User: The target is a cupin domain-containing protein from Pseudomonadota: MSDAIDLGKTVSVADSVIKFRRVVSDTDLRGKSFFAADDVCSNVQSVMGMPEFATTELWRTEHTPVDLVSETVDPTAGPVILNPPANGSVFRVVEFPPDSLVVASLPGKQVSDMMHRTSSIDYAYVIEGEIFAVLDEDEKRLCQGDVMIQRGTAHGWSNRSGKPSLVLFVMLGAKLPV

The starting design is a 75-residue minibinder: MSLEERRKLSMFPAYMFMLTILFNELASGELSEERRQEVEDKIDSLVDEAREYFKDNPEYLREFDRQLAELYRQQ

Predicted structure:
């Protein structure tokens, strides 16, 4: 093998990563509703170089109120941007591998090193599996069907099960307190 | 590919992920002076750690420096 590894490129996600059909509605020039897209969502990217750790970018808005001008450009096209726009939103699914895989992939790091804060309010819904929502002084296990509202707090996610966890997020840009 | 090489392929984007989160917090404009300093110190610590981790891998260091410079430019 003579080719060098390209450090500047995103690692492809594993074949096991769950894909999502995305259906988009719009209004035509006559004012009639129709389906503008119906396809498998194409913007699926690995997290931290781990093929089993994936984001699926479902939608993105730049402003509130949202400008619903009909366009041919997918707003999720291009590089994944972690935070929502300051006045907009992100709609995504994250597939979290078991913590054991994260630890094995990142020597010397713990899942707690991934604690972070974003300038957003996040609505989270557990599609499948389970996940711990970890805060500074407490944590809660969330199972399939559970919801959490992350109000711009320092937090982390820990999958202590032996299976992937799928979590749906709607993130809205927000001003952090103080 | 060896286990060690696979780990480097994960550690590089992991450092960039952690740094990106911290730079995004700085750009938020909502930080107290104390928190801003804390975040800047965490960035410096992660940069030092990453350079040490890749000290024997010059192509990783070159790409790290390139991407780090991009993060600073976006401030």
């Amino acid at each position: 093998m003579s080719d060098a590894i390209d450090l500047g490129k995103t690692v492809s996600v594993a074949d096991s990563v769950i894909k999502f059909r995305r259906v988009v509605s719009d209004t035509d020039l006559r004012g009639k509703s129709f389906f503008a897209a119906d396809d498998v969502c194409s913007n699926v990217q690995s997290v931290m170089g781990m093929p089993e750790f994936a984001t699926t970018e479902l939608w993105r808005t730049e402003h509130t109120p949202v400008d619903l001008v009909s366009e041919t450009v997918d707003p999720t096209a291009g590089p994944v941007i972690l935070n929502p726009p300051a006045n907009g939103s992100v709609f995504r699914v994250v597939e979290f591998p078991p913590d054991s895989l994260v630890v094995a992939s990142l020597p010397g790091k713990q899942v707690s090193d991934m604690m972070h804060r974003t300038s957003s309010i996040d609505y989270a819904y557990v599609i499948e599996g389970e996940i711990f929502a970890v805060l500074d002084e407490d944590e809660k296990r969330l199972c399939q069907g559970d919801v959490m509202i992350q109000r711009g707090t320092a937090h982390g996610w820990s999958n202590r099960s032996g299976k992937p966890s799928l979590v749906l997020f709607v993130m809205l840009g927000a001003k952090l307190p103080v | 590919m060896s286990l060690e090489e696979r780990r480097k392929l994960s550690m590089f984007p992991a450092y960039m992920f952690m740094l990106t989160i911290l730079f995004n917090e700085l750009a938020s404009g909502e930080l107290s002076e104390e928190r801003r300093q804390e975040v800047e110190d965490k960035i410096d610590s992660l940069v030092d750690e990453a350079r040490e981790y890749f000290k024997d891998n010059p192509e990783y260091l070159r790409e790290f420096d390139r991407q780090l410079a991009e993060l600073y430019r976006q401030q």

Where do they meet?

Expert: Binder helix 1 lies against target Met48 and the stretch from Ala104 to His116. From helix 2, Glu49 forms a salt bridge with target Lys109, while helix 3 rests on target Leu7. All structures and effects here are computed, and none is confirmed by experiment.

User: The first round tries I21Y/E59Y. Binder Ile21, in helix 1, touches target His116, and Glu59, in helix 3, grazes target Ile5 and Leu7. Gain, loss or no change?

Expert: A large predicted loss, with no reliable bound arrangement. Tyrosine may be too bulky beside His116, but either replacement could be responsible. The starting design remains the template, meaning the best so far, on which each round builds.

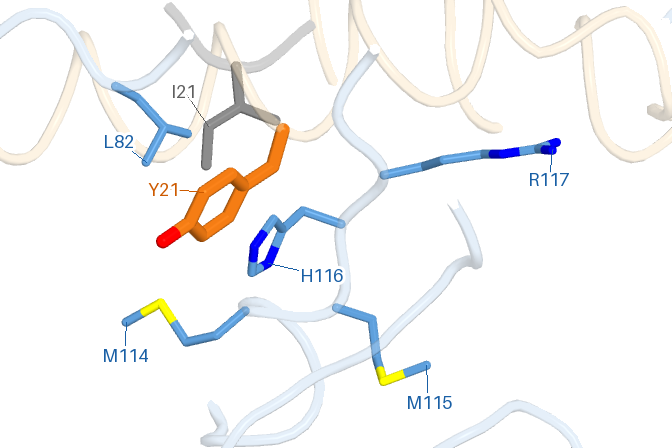
I21Y, with the old side chain gray, the new one orange, and target residues including Leu82 and His116 blue. Dashes in these pictures mark polar contacts in a single prediction; some don't hold up in repeat predictions, and the text doesn't count them.

User: Binder Ala14, in helix 1, sits against target Met48 and Leu106, and Glu63, in helix 3, against target Leu7. Which direction does binding move with A14P/E63D?

Expert: Sharply downward in the prediction, leaving the binder's placement uncertain. Proline lacks a backbone amide hydrogen, and a second one directly after binder Pro13 probably distorts the helix. The shorter aspartate may also fall short of Leu7.

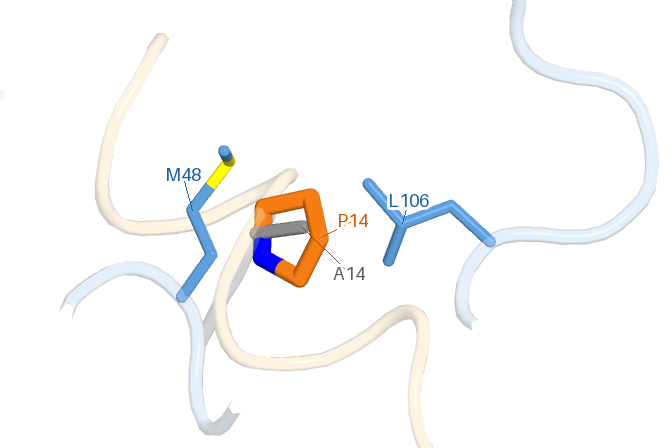
A14P, overlaid on the template's pose, with target Met48 and Leu106.

User: Imagine the template with only M11R/N24K changed. In helix 1, Met11 touches target Leu106, Pro107 and Lys109, and Asn24 touches target Asn83. How would affinity compare?

Expert: Predicted affinity is far lower, and no dependable complex emerges. Arginine plausibly spoils a nonpolar contact while bringing positive charge near Lys109, though its effect cannot be separated from that of N24K.

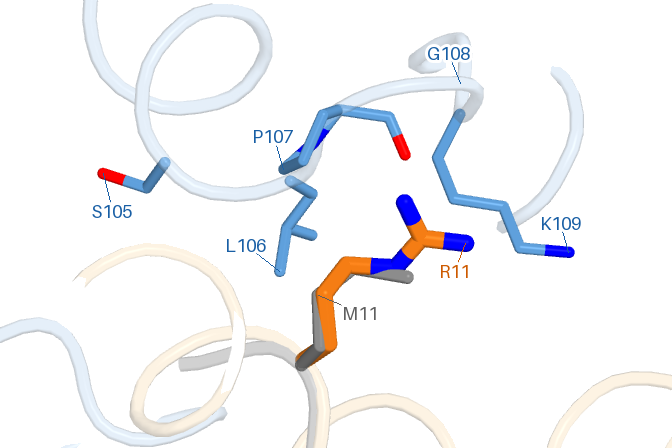
M11R, overlaid on the template's pose, with target Leu106, Pro107 and Lys109.

User: Binder Tyr15, in helix 1, leans on target Lys109, and Glu59 skims target Ile5 and Leu7. Would Y15Q/E59W be a step backward?

Expert: Yes, modelled binding worsens greatly, with no trustworthy contacts to inspect. Losing the ring against the lysine may matter, as may trading a charge at the rim for a large aromatic group.

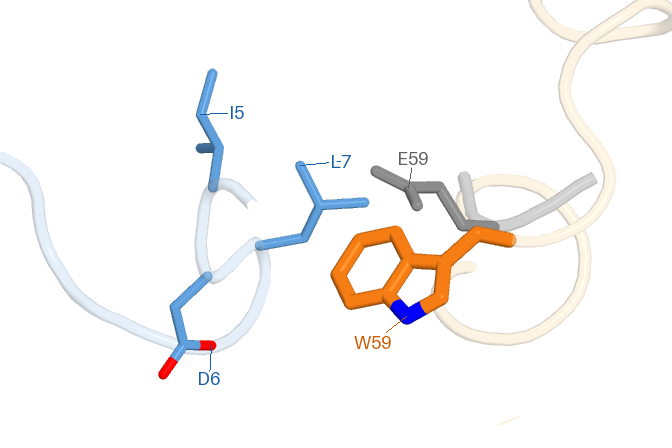
E59W, overlaid on the template's pose, with target Ile5, Asp6 and Leu7.

User: Binder Pro13, in helix 1, touches target Met48, while Gln67, in helix 3, has no lasting contact. Gain, loss or no change from P13I/Q67V?

Expert: A large computed loss, and the docking becomes uncertain. Proline may shape helix 1 to fit around Met48, or valine, a poor helix former, may weaken helix 3.

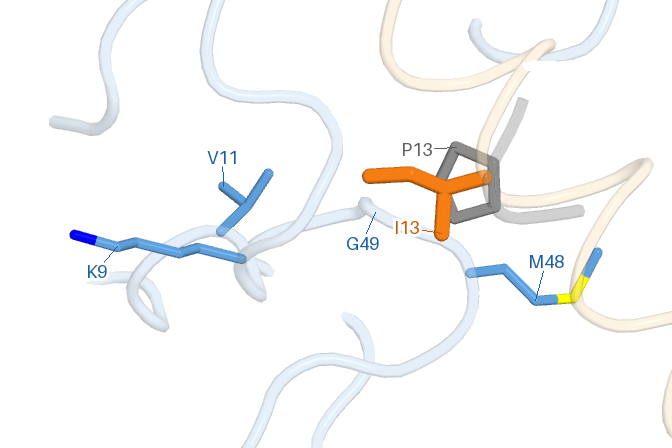
P13I near target Val11, Met48 and Gly49.

User: Binder Arg7, in helix 1, hydrogen-bonds to the backbone of target Ala104 and touches Pro107. Binder Tyr72, in helix 3, has no steady partner. Which way does binding move with R7Q/Y72R?

Expert: Upward, by prediction, so both replacements enter the template. Gln7 keeps the same hydrogen bond and packing, and Arg72 stays off the target, so the contacts do not explain the gain. Perhaps the shorter glutamine does the same job with less flexibility to give up.

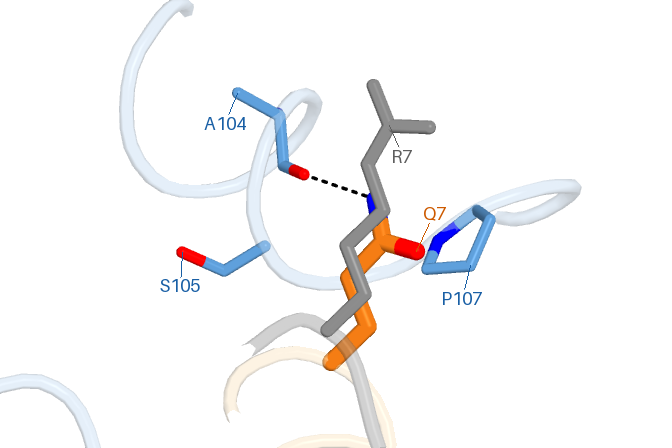
R7Q beside target Ala104, Ser105 and Pro107.

User: Suppose this new template takes I21H/R51K. Binder Ile21 touches target His116, and Arg51, in helix 2, makes no regular contact. How does affinity compare?

Expert: It is predicted to be higher, and both are carried forward. His21 still meets His116, and binder Met18 now reaches target Asp113. A compact polar ring may suit this spot better than isoleucine or the larger tyrosine, although R51K could contribute.

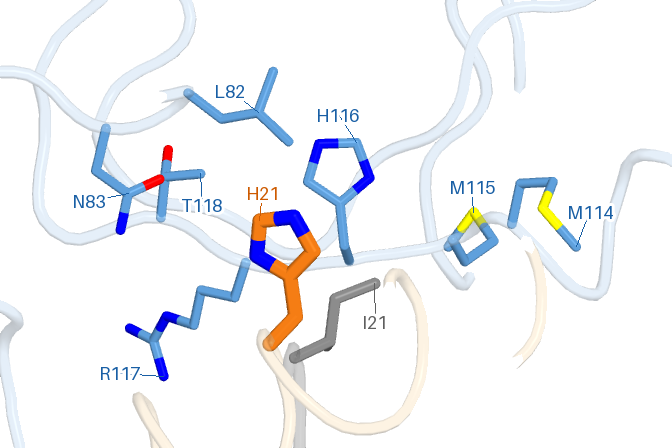
I21H among target Leu82, Asn83, His116 and Arg117.

User: In helix 1, Phe17 contacts target Met48, Leu82, Met114 and His116, while Met18 contacts target Lys109, Asp113 and Met114. Would F17L/M18N be a step backward?

Expert: Yes, expected binding falls steeply, and the binder finds no convincing position. A smaller side chain at 17 and a short polar one at 18 probably strip nonpolar packing from the middle of the interface.

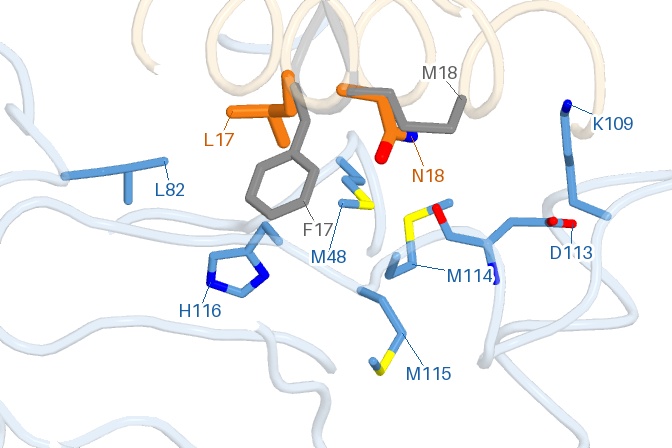
F17L/M18N, overlaid on the template's pose, with target Met48, Leu82, Lys109 and Met114.

User: Binder Gln7 bonds to the backbone of target Ala104 and touches Ser105 and Pro107. Binder Phe12, also in helix 1, touches target Leu7. Gain, loss or no change from Q7W/F12I?

Expert: A large predicted loss, without a credible complex. Tryptophan probably cannot reproduce the backbone bond that glutamine and arginine both make, and isoleucine may cover Leu7 less well.

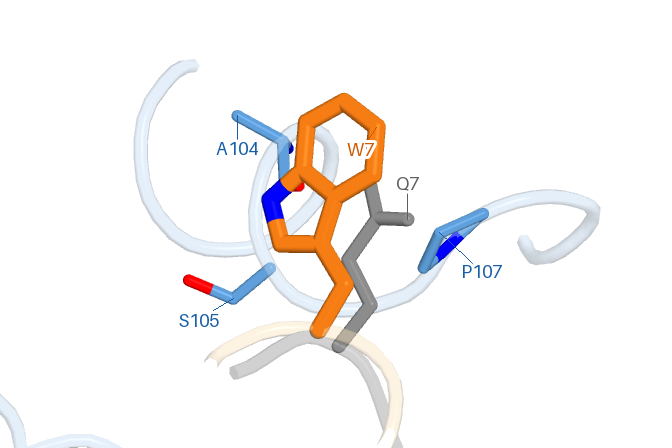
Q7W beside target Ala104, Ser105 and Pro107.

User: Binder His21 rests on target His116, and Glu59 brushes target Leu7. Where does binding go with H21K/E59Y?

Expert: Far downward in the prediction, with the placement unresolved. Lysine may be repelled by nearby target Arg117. However, E59Y also accompanies I21Y in the first round, so it could underlie both losses.

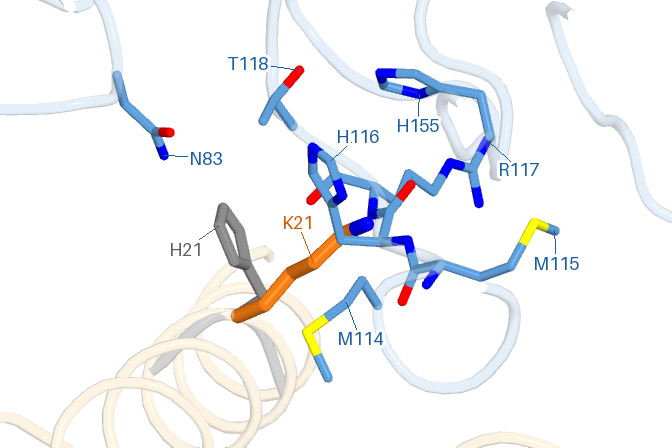
H21K, overlaid on the template's pose, with target Asn83, His116 and Arg117.

User: Picture the template with Y15E/Q67F. Binder Tyr15 lies against target Lys109, and binder Gln67 has no stable contact. How would affinity compare?

Expert: Computed affinity is much lower, and the new contacts cannot be read reliably. Glutamate could in principle pair with the lysine, but like glutamine it may sacrifice useful aromatic packing. Phe67 might also disturb the binder itself.

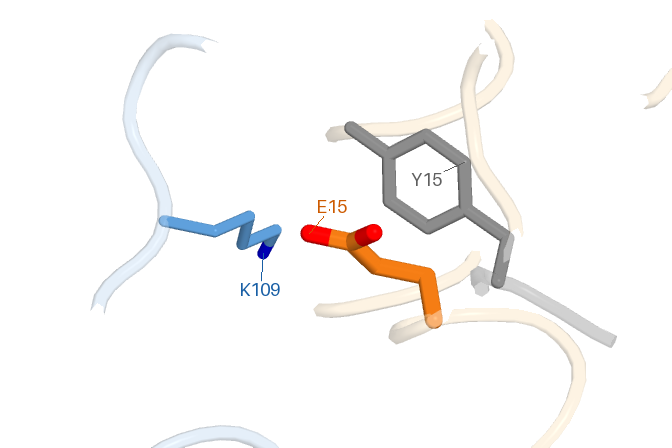
Y15E, overlaid on the template's pose, with target Lys109.

User: Binder Gln7 holds the backbone of target Ala104, and both it and Tyr53, in helix 2, touch target Pro107. Is Q7Y/Y53L a step backward?

Expert: Yes, a long one for predicted binding, with no well-defined complex. This is another aromatic at 7 in a losing pair, suggesting that a slender hydrogen-bond donor fits better. Leucine also removes a ring from beside proline, often a favorable pairing.

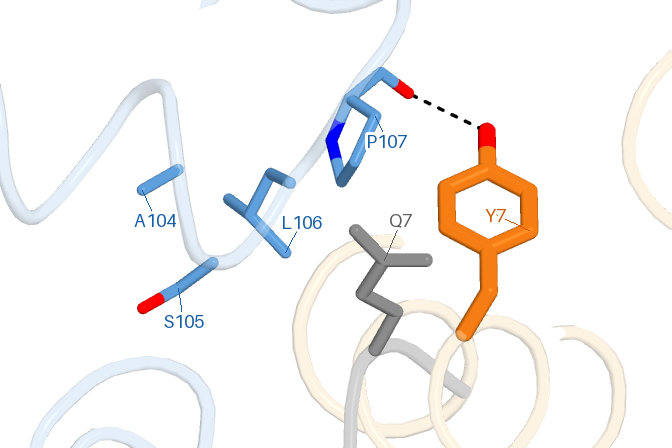
Q7Y near target Ala104, Ser105, Leu106 and Pro107.

User: Binder Ala14 touches target Met48 and Leu106, while binder Lys51 has no consistent contact. Gain, loss or no change from A14Y/K51Y?

Expert: A predicted gain, and both join the template. Tyr14 keeps alanine's partners, adds target Lys109, Asp113 and Met114, and hydrogen-bonds to the Asp113 backbone. Binder His21 now reaches target Leu82, and binder Glu25 forms a salt bridge with target Arg117. In exchange, binder Tyr15, Phe17 and Met18 lose touch with target Lys109, Met114 and Asp113, respectively.

Tyr14 probably fills space that alanine leaves empty, with its hydroxyl anchoring the ring. Tyr51 stays off the target, though an indirect contribution remains possible.

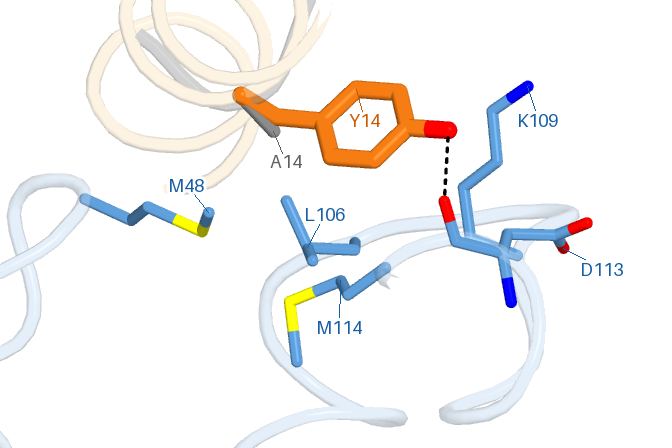
A14Y among target Met48, Leu106, Lys109, Asp113 and Met114.

User: With binder Tyr14 seated there and Glu59 grazing target Ile5 and Leu7, which direction does binding move with Y14K/E59L?

Expert: Steeply downward, as modelled, and the binder has no assured position. Lysine would give up the ring's packing and put charge among nonpolar side chains near target Lys109. Every pair that replaces Glu59 also fares badly, so that residue may matter more than its faint contacts suggest.

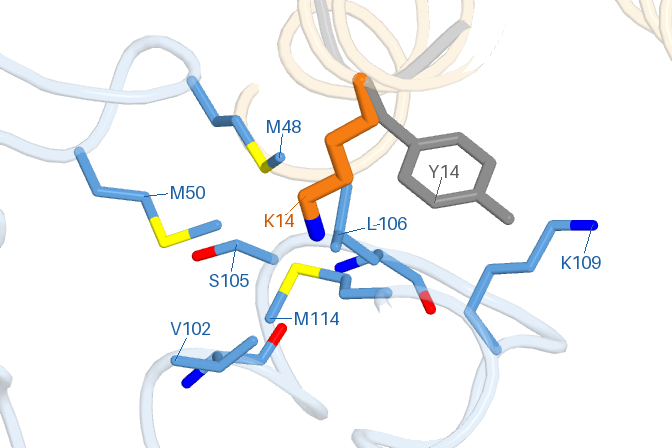
Y14K, overlaid on the template's pose, with target Met48, Leu106, Lys109 and Met114.

User: Consider T20M/Y53N. Binder Thr20, in helix 1, touches target Leu82, and Tyr53 touches target Pro107. How would affinity compare with the template's?

Expert: It is predicted to be far lower. Met20 still meets Leu82, but Asn53 lets go of Pro107. Binder Pro13 picks up target Gly49, yet Gln7 loses its bond to target Ala104 and its contact with Ser105, and binder Ser10 loses a hydrogen bond to the backbone of target Met48. Tyr53 may brace this end of the interface, or the longer methionine may shift helix 1.

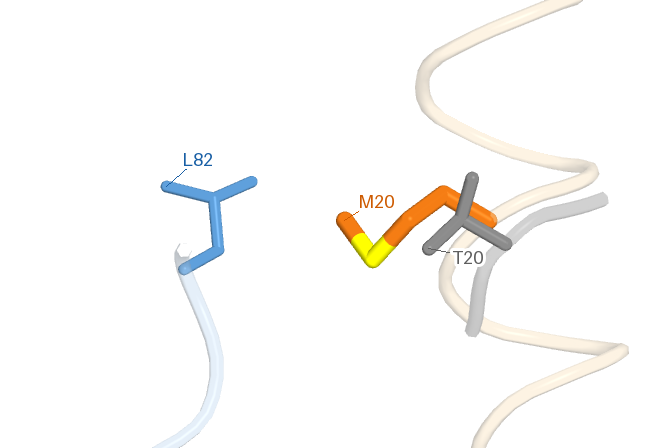
T20M beside target Leu82.

User: Which design is best overall?

Expert: The one carrying R7Q/A14Y/I21H/R51Y/Y72R, which has a confidently modelled interface and far better predicted binding than the start: MSLEERQKLSMFPYYMFMLTHLFNELASGELSEERRQEVEDKIDSLVDEAYEYFKDNPEYLREFDRQLAELRRQQ

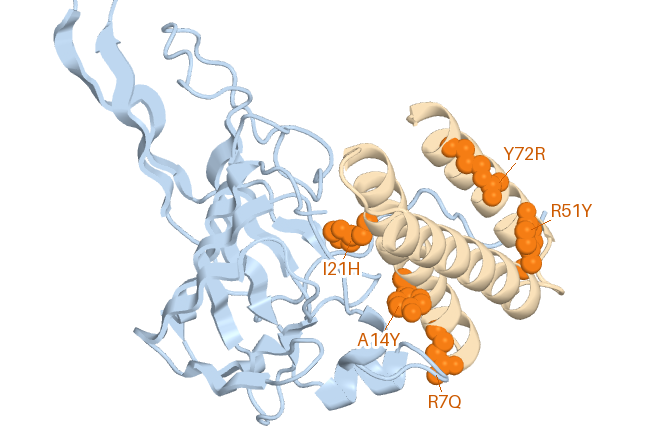
The final complex, with the target pale blue, the binder pale orange, and side chains that differ from the start as orange spheres.

User: What does this target want from a binder?

Expert: The predictions favor a largely nonpolar face on helix 1. Binder Met11, Pro13, Phe17 and Met18 cover target Met48, Leu82, Leu106 and Met114, while tyrosine at 14 supplies both packing and a bond to the target backbone.

Around that center, they favor modest polar side chains: Gln7 and Ser10 for hydrogen bonds to the target backbone, and His21 against target Leu82 and His116. Binder Glu25 and Glu49 complement target Arg117 and Lys109, and the rings of binder Tyr53 and Tyr60 cover target Pro107 and Leu7.

Because replacements come in pairs, each warning is tentative. The predictions disfavor aromatics at 7, added positive charge at 11, 14 or 21, proline at 14, and shrinking the side chains at 15, 17, 18 or 53. They also lean toward leaving Pro13 and Glu59 in place.